# Mutating a minibinder against a Roseobacter protein

The target was a Roseobacter protein containing an NADH:ubiquinone oxidoreductase intermediate-associated protein 30 domain. The sequence used may be just one domain of it.

Target sequence: MPCCGLPTADGGKRQADPRPEPARAFEPIARVDRAHRRAIFFERTTSKGDEMRGIRGLAWAALLAVGLSATAAADDMVLEDFGDGASKRWQYAADTVMGGVSDGGAVVAMIDGQPGIRLTGTVSTVFNGGFIQVRRLLRDGLPAATTGIEMDVRGNDQRYYLFIRTSEMSRPWYYYGESFEACTSWQKVQLSLDSFERSHAHLSESIDPEEIISIAIVAFGRDHEADISVRRIALF

The site consisted largely of target loops, including G99–G100, F127–G129, S170–Y174 and H200–H202, together with helical residues such as M98 and the strand residue F131. All structures and outcomes here were computational predictions, not assay results.

Starting binder, 72 residues: NDEKLYKKHHKEFMKRFKKEYKEKGEKFTKFDFYKIADKQFDKALKDTGDKKKADEIMDKVEEDAKEWWDEQ

Co-folded model of the target and the binder:
């Protein structure tokens, strides 16, 4: 949903809004996206140095406990309401884990009266970097009937991304991505799984919800200031 | 054949990797490494016609390169 239709009291400072080009722009930045996913992968940090966790869906779940997340559909397909344990379910990372210089953070907090997560920082593309993110691992994937992801989002009129990784991905820099704008007022953003673009042509053309191993909210791909809050993530 | 493809891709990857590493010095990052790896994977996929074989080749090539990098 673009925010550019919002009436602005034009003060003559119509910024060349850094709204990125559509999903095609990802291809030149695919290197950054691969590094971004490598950063996520390396962020899992092992006690044995830089061991790469290949593509192991279940083995990546920090919570090997019972598949409780699979039974959390009591609230009509809510995946994340940022209640108890949310700060442990979401991990912040920046491109600094790959040698970039972006700087930011994330907090789980009450945001305008409701629990949510807020990602803020300065994204810099120096050294071929260009991301900050929050990521959640999904131990048991998403229900097979899932057709999309809905989020309640507020931000700073910048373009952000939802990245999805699946268990077929043999390299940490593979992903499916879709972009959206984070308007200055709360909006529902609906992202159909069918609208995601694959980072590489040899990945499956469609996303199998049951094979999803992580989702990430990402500020990415250009120099900009990031400020995005998300209060609810649901499946449809 | 499989060994020939591995040796080809190893040689090409290491040549590009060492060249960029020398040129960038301390500015060489994991982003640079992954760019090189992705380009070489595309070549391996074209040579093999098989994603699984290309993955196997590049797993070994990347492991060799990381070992060399750790020694620098």
């Amino acid at each position: 949903m673009p925010c550019c239709g919002l009436p602005t009291a034009d003060g003559g400072k119509r910024q060349a809004d850094p709204r990125p080009e559509p999903a095609r722009a990802f291809e030149p930045i695919a290197r950054v996206d691969r590094a971004h996913r490598r950063a996520i992968f390396f962020e899992r940090t092992t006690s044995k140095g830089d061991e790469m966790r290949g593509i192991r869906g279940l083995a990546w779940a920090a919570l090997l406990a019972v598949g409780l997340s699979a039974t959390a559909a009591a609230d009509d397909m809510v995946l994340e309401d940022f209640g108890d344990g949310a700060s442990k379910r979401w991990q912040y990372a920046a491109d600094t884990v790959m040698g970039g210089v972006s700087d930011g953070g994330a907090v789980v907090a009450m945001i305008d009266g409701q629990p949510g997560i807020r990602l803020t920082g300065t994204v810099s593309t120096v050294f071929n970097g260009g991301f900050i993110q929050v990521r959640r691992l999904l131990r048991d994937g998403l229900p097979a009937a899932t057709t999309g992801i809905e989020m309640d989002v507020r931000g700073n009129d910048q373009r952000y991304y939802l990245f999805i990784r699946t268990s077929e991905m043999s390299r940490p820099w593979y992903y499916y991505g879709e972009s959206f704008e984070a308007c200055t007022s709360w909006q529902k953003v609906q992202l159909s799984l069918d609208s995601f673009e694959r980072s590489h042509a040899h990945l499956s053309e469609s996303i199998d919800p049951e094979e999803i191993i992580s989702i990430a909210i990402v500020a990415f791909g250009r120099d900009h200031e990031a400020d995005i809050s998300v209060r609810r993530i649901a499946l449809f | 054949n499989d060994e020939k493809l591995y040796k080809k891709h190893h040689k090409e990857f290491m040549k590009r990797f060492k060249k960029e590493y020398k040129e960038k010095g301390e500015k060489f990052t994991k982003f640079d490494f992954y760019k090189i790896a992705d380009k070489q994977f595309d070549k391996a996929l074209k040579d093999t016609g098989d994603k699984k074989k290309a993955d196997e080749i590049m797993d070994k090539v990347e492991e060799d390169a990381k070992e060399w990098w750790d020694e620098q």

Binder helix 2 ran past target M98, N128 and W173, while acidic residues on helix 3 paired with target R171. Each trial was compared with the parent sequence, meaning the best design so far. Mutations always refer to the binder.

## Trial 1: Y34T

The predicted outcome of Y34T was a large loss of affinity. In helix 2, Y34 had packed against target M98 and W173, and with threonine no reliable pose emerged. In this setting, the short side chain may have left a gap between them.

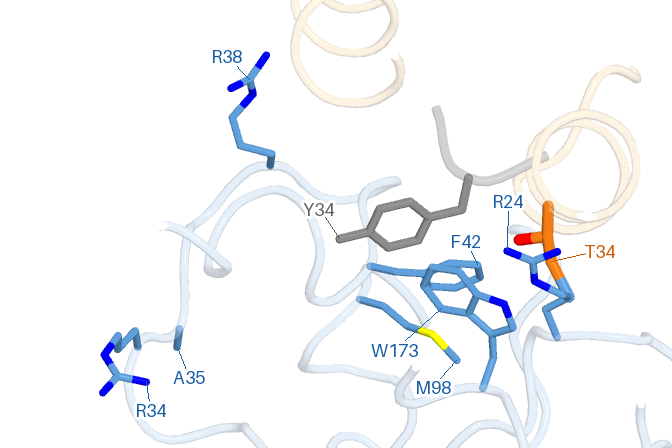
Y34T near target M98 and W173, with the old side chain gray, the new one orange and target residues blue. Each close-up shows one of several predicted models, with close polar atoms joined by dashes; the text goes by what most predictions agree on, which may be fewer bonds.

## Trial 2: T29I+A37V

T29I+A37V strengthened predicted binding and became the parent sequence. Loop residue 29 kept its contact with target G99 and added F127, while V37 in helix 2 offered target W173 more hydrocarbon than alanine had. The binder shifted, losing L45's packing on target H202 and D55's backbone hydrogen bond to target R171. This trial alone could not apportion the credit.

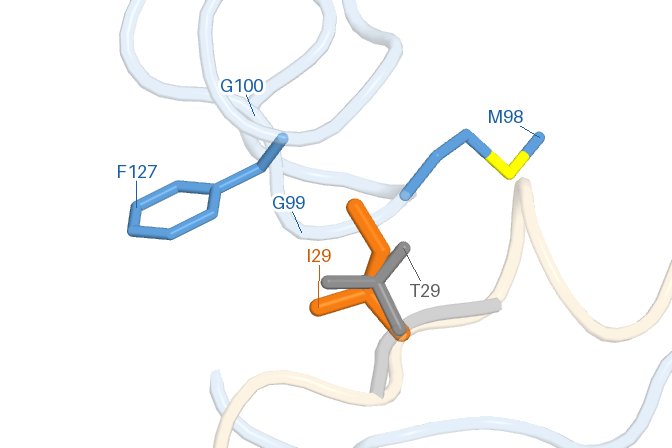
T29I beside target G99 and F127.

## Trial 3: D59E+E63K

D59E+E63K probably bound far more loosely than the parent sequence. In helix 3, D59 had formed a salt bridge with target R171, whereas E63 had no consistent partner. The variant could not be placed confidently. A longer acid may have misaligned the bridge, or the new lysine may have repelled the arginine.

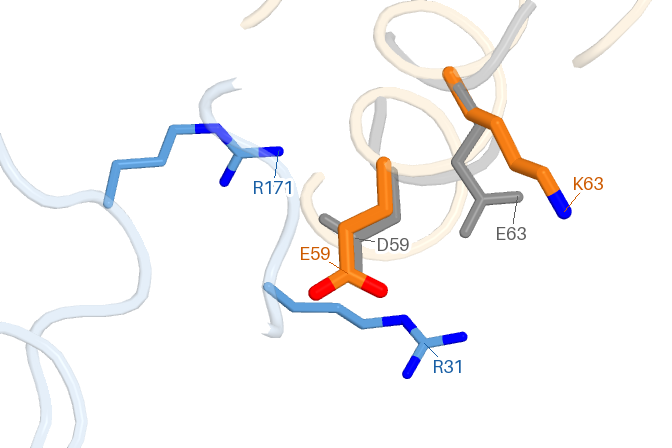
D59E+E63K with target R31 and R171.

## Trial 4: I29T

For I29T, the prediction was a gain of affinity, and this reversion was carried forward. The binder moved, and threonine only grazed target M98 and F127 where isoleucine had packed on G99 and F127, so contacts did not explain the gain. The parent sequence now differed from the start only by A37V, isolating that mutation as beneficial, perhaps through a closer fit to target W173.

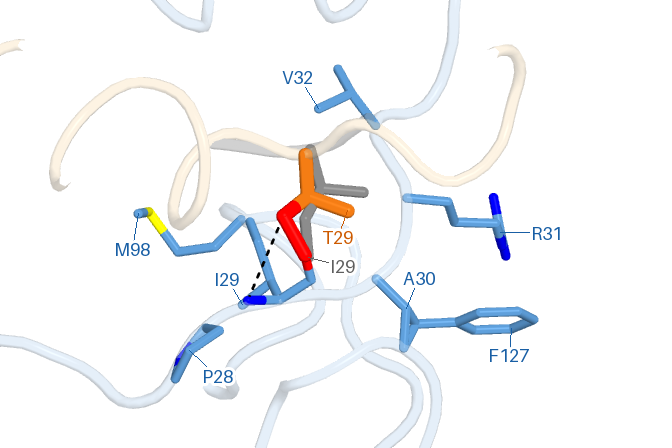
I29T near target M98 and F127.

## Trial 5: Y34T+V37E

Y34T+V37E greatly weakened modelled binding. Both original residues had rested on target W173, with Y34 also reaching M98, and the variant had no dependable pose. Shrinking one side chain and charging the other plausibly stripped the tryptophan of nonpolar cover.

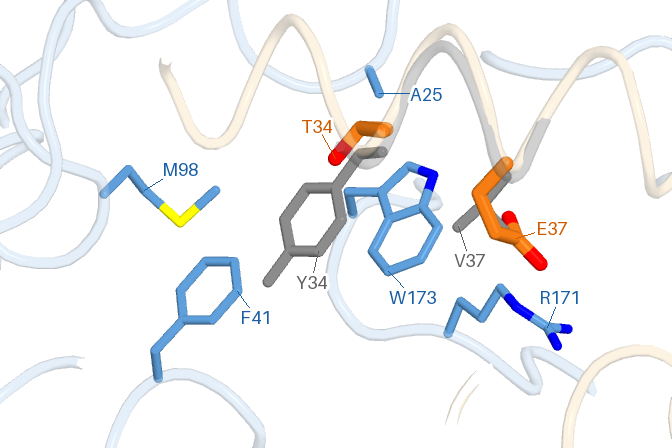
Y34T+V37E near target M98 and W173.

## Trial 6: V37T+D59T

V37T+D59T was also expected to bind much more loosely, and no convincing complex formed. Threonine resembles valine in shape but brought a hydroxyl to the position facing target W173. At position 59 it removed the charge that had paired with target R171. Either change could have been responsible.

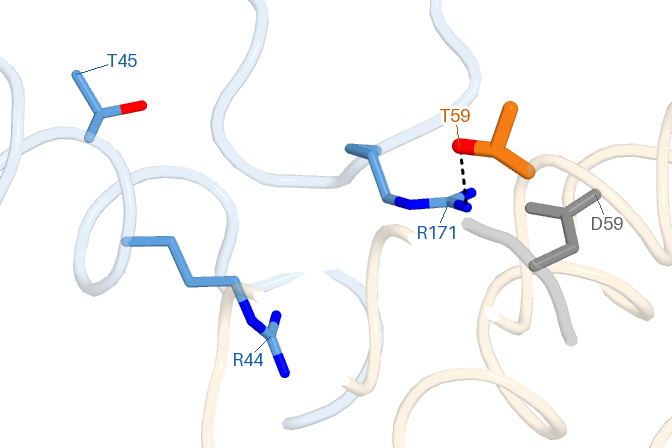
D59T with target R44, T45 and R171.

## Trial 7: F31L+D42Q

The predicted result of F31L+D42Q was a steep drop in affinity, with no trustworthy pose. Both positions lay in helix 2. F31 had nestled against target M98, G129 and F131, while D42 only brushed target H202. Losing the flat aromatic ring seemed the likelier cause, though it was not isolated.

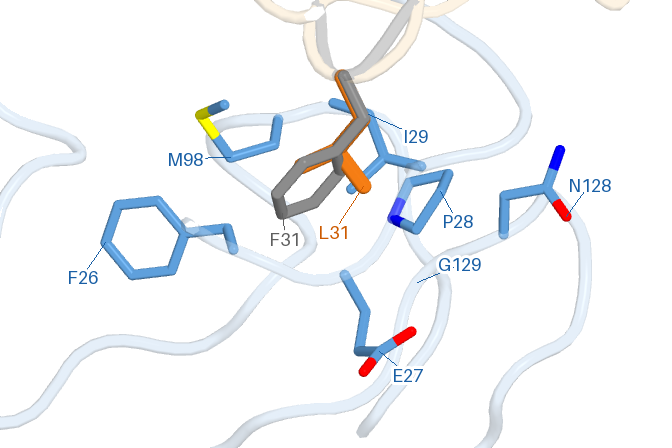
F31L near target M98, N128 and G129.

## Trial 8: F28V+F41Y

F28V+F41Y weakened predicted binding. Loop position 28 had no lasting target contact before or after, and binder Y41 in helix 2 packed on target H202 just as phenylalanine had. The pose changed, but these contacts offered no explanation for the loss.

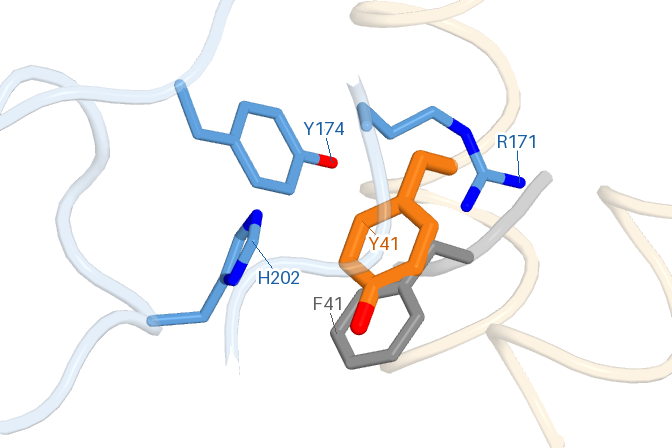
Binder F41Y near target Y174 and H202.

## Trial 9: F31G+E62V

F31G+E62V probably bound far less tightly than the parent sequence, and its placement was uncertain. Glycine removed the ring that had met target M98, G129 and F131, and it also tends to destabilize helices. Valine in helix 3 could not replace E62's salt bridge with target R171.

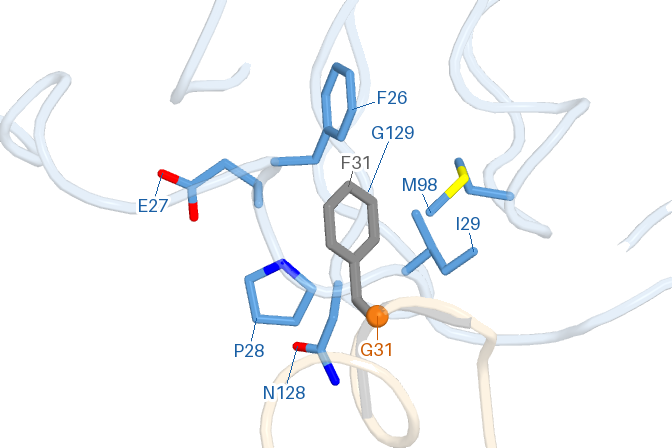
F31G near target M98, N128 and G129.

## Trial 10: F31W

F31W gave a predicted loss of affinity. The binder repositioned, and tryptophan packed on target N128 instead of M98, G129 and F131. This single mutation suggested that aromatic character was not enough, since the larger ring apparently did not fit where phenylalanine had.

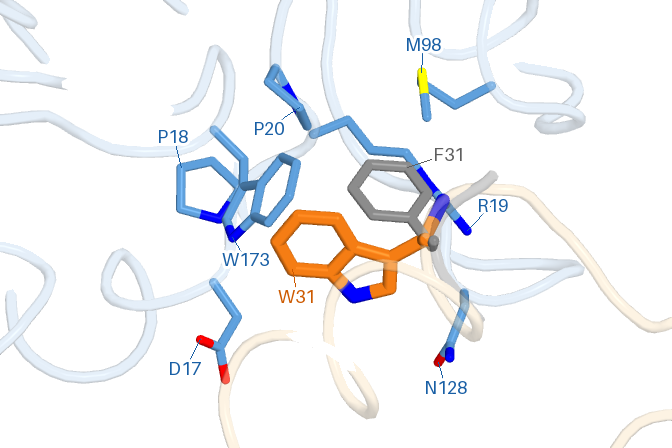
F31W with target M98, N128 and W173.

## Trial 11: E26L+K30E

E26L+K30E sharply weakened computed binding. Loop position 26 stayed without a regular target partner. Early in helix 2, E30 packed on target M98 as lysine had, and made a backbone-to-backbone hydrogen bond with it in a shifted pose. The charge reversal may have mattered, but the contacts did not account for the loss.

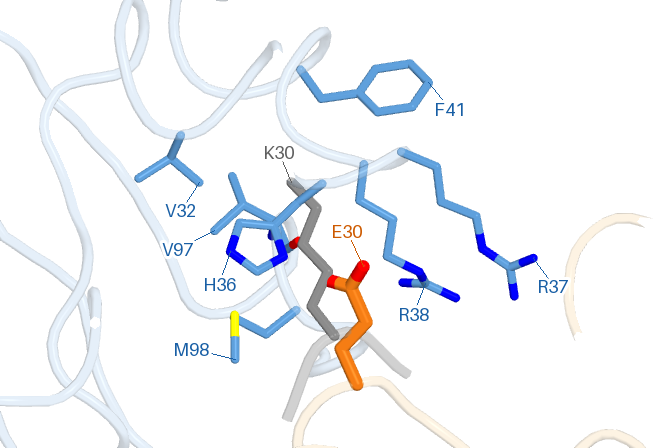
K30E near target R37, R38 and M98.

## Trial 12: D55S+K66L

D55S+K66L was expected to be far looser than the parent sequence and yielded no credible pose. In helix 3, D55 had hydrogen-bonded to target S170 and formed a salt bridge with R171, whereas K66 scarcely reached target F42. Serine, shorter and uncharged, probably could not do both of aspartate's jobs, although K66L may have contributed.

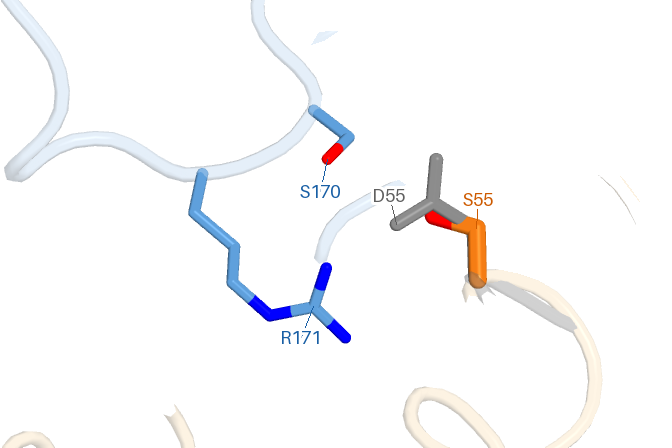
D55S beside target S170 and R171.

## Trial 13: K30M

The predicted outcome of K30M was a large loss of affinity. Lysine had packed on target M98, and with methionine the complex could not be modelled confidently. Methionine would ordinarily suit such a nonpolar neighbor, so the earlier contact gave no clear reason.

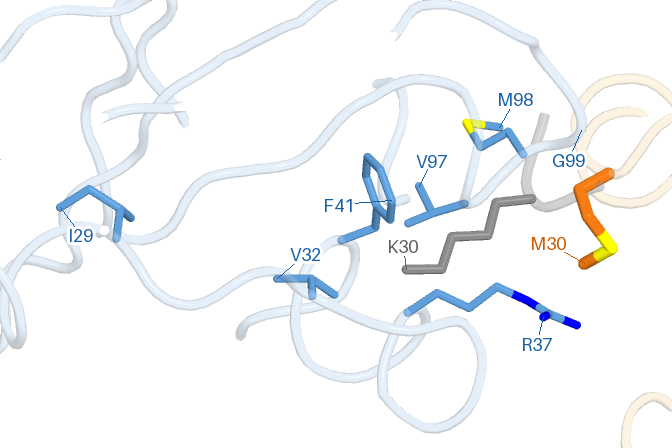
K30M near target F41, V97 and M98.

## Trial 14: F31K+F41Y

F31K+F41Y greatly weakened predicted binding, leaving no reliable pose. A flexible, charged lysine was presumably a poor substitute for the ring against target M98, G129 and F131. F41Y, at the contact with target H202, had already appeared in a weaker variant and could have shared the blame.

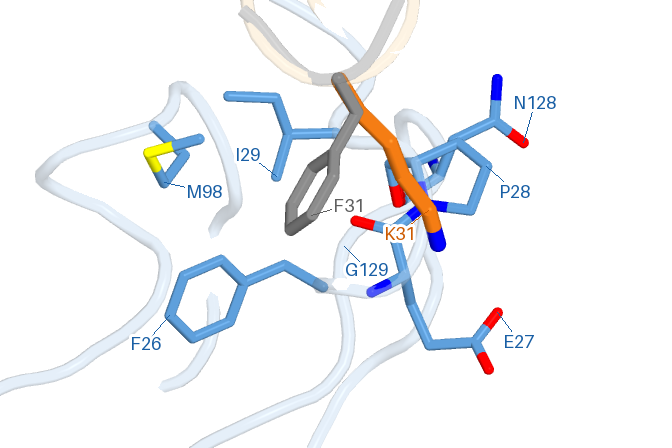
F31K near target M98, N128 and G129.

## Trial 15: L45I+K51E

L45I+K51E probably bound much more loosely, and its position was unresolved. L45 in helix 2 had made only marginal contact with target H202, but K51 in helix 3 had packed on it and hydrogen-bonded to its backbone. Glutamate cannot donate a hydrogen bond as lysine does, which may have been the greater cost.

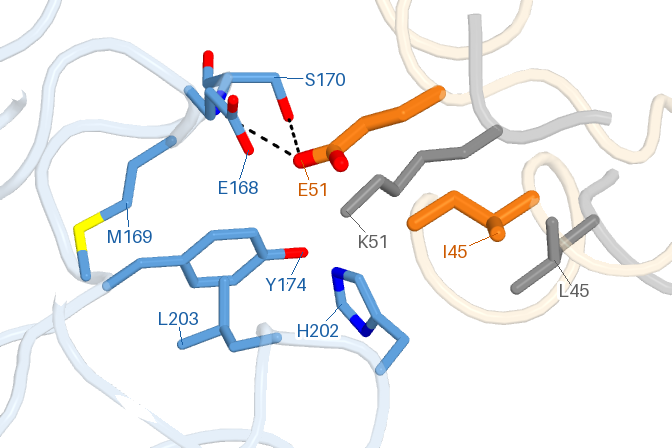
L45I+K51E near target S170, Y174 and H202.

## Trial 16: K30M+Y34T

For K30M+Y34T, the prediction was a large gain of affinity, and the variant became the parent sequence. In a shifted pose, M30 packed on target F41 as well as M98, with a backbone-to-backbone hydrogen bond to M98. T34 kept the contact with target W173 but gave up M98.

Each mutation had fared badly alone, although Y34T was tested singly only before A37V was present. Since positions 30 and 34 had both touched target M98, removing the bulky tyrosine may have let the helix settle where methionine could be useful. The effect of a mutation evidently depended on its neighbors.

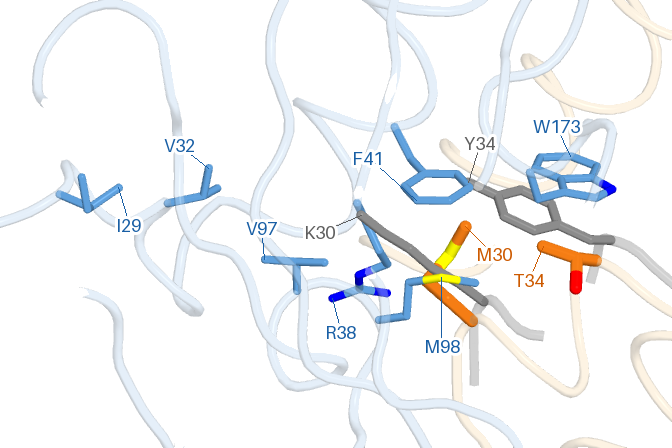
K30M+Y34T with target F41, M98 and W173.

## The final design

The best design overall came from trial 16 and carried K30M+Y34T+A37V. Its interface was modelled confidently, and its predicted binding was far stronger than that of the start.

Final sequence: NDEKLYKKHHKEFMKRFKKEYKEKGEKFTMFDFTKIVDKQFDKALKDTGDKKKADEIMDKVEEDAKEWWDEQ

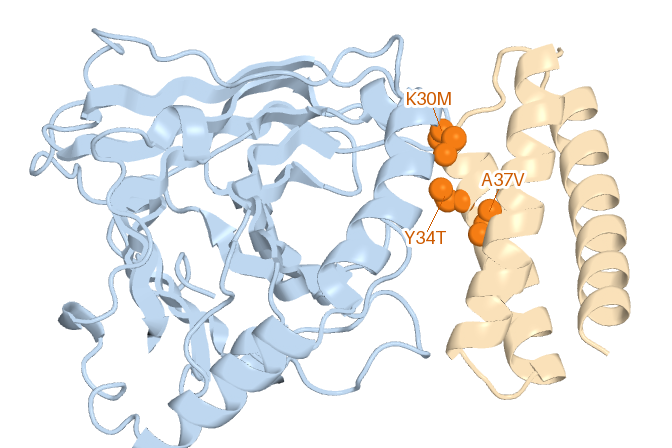
The final complex, with the target pale blue, the binder pale orange and side chains that differ from the start as orange spheres.

## What the predictions favored

On binder helix 2, the predictions favored phenylalanine at 31, packed among target D95, M98, N128, G129 and F131. Methionine at 30, against target F41 and M98, was favored together with threonine at 34. T34 and a small nonpolar valine at 37 covered target W173. Threonine was preferred to isoleucine at loop position 29.

The favored design also kept acidic D55, D59 and E62 around target R171, and K51 and binder F41 against target H202, though these were only probed in paired mutations. Binder D32 hydrogen-bonded to target N128, and D38 to target W173 and H200, while binder F33 and K66 met target F42 and W69 met target R38. Of these five, only K66 was ever mutated.

The predictions argued against tryptophan at 31 and against K30M or Y34T alone. Less directly, they disfavored nonaromatic residues at 31, polar or charged ones at 37, glutamate at 30 or 51, tyrosine at 41, and any disturbance of the acids facing target R171.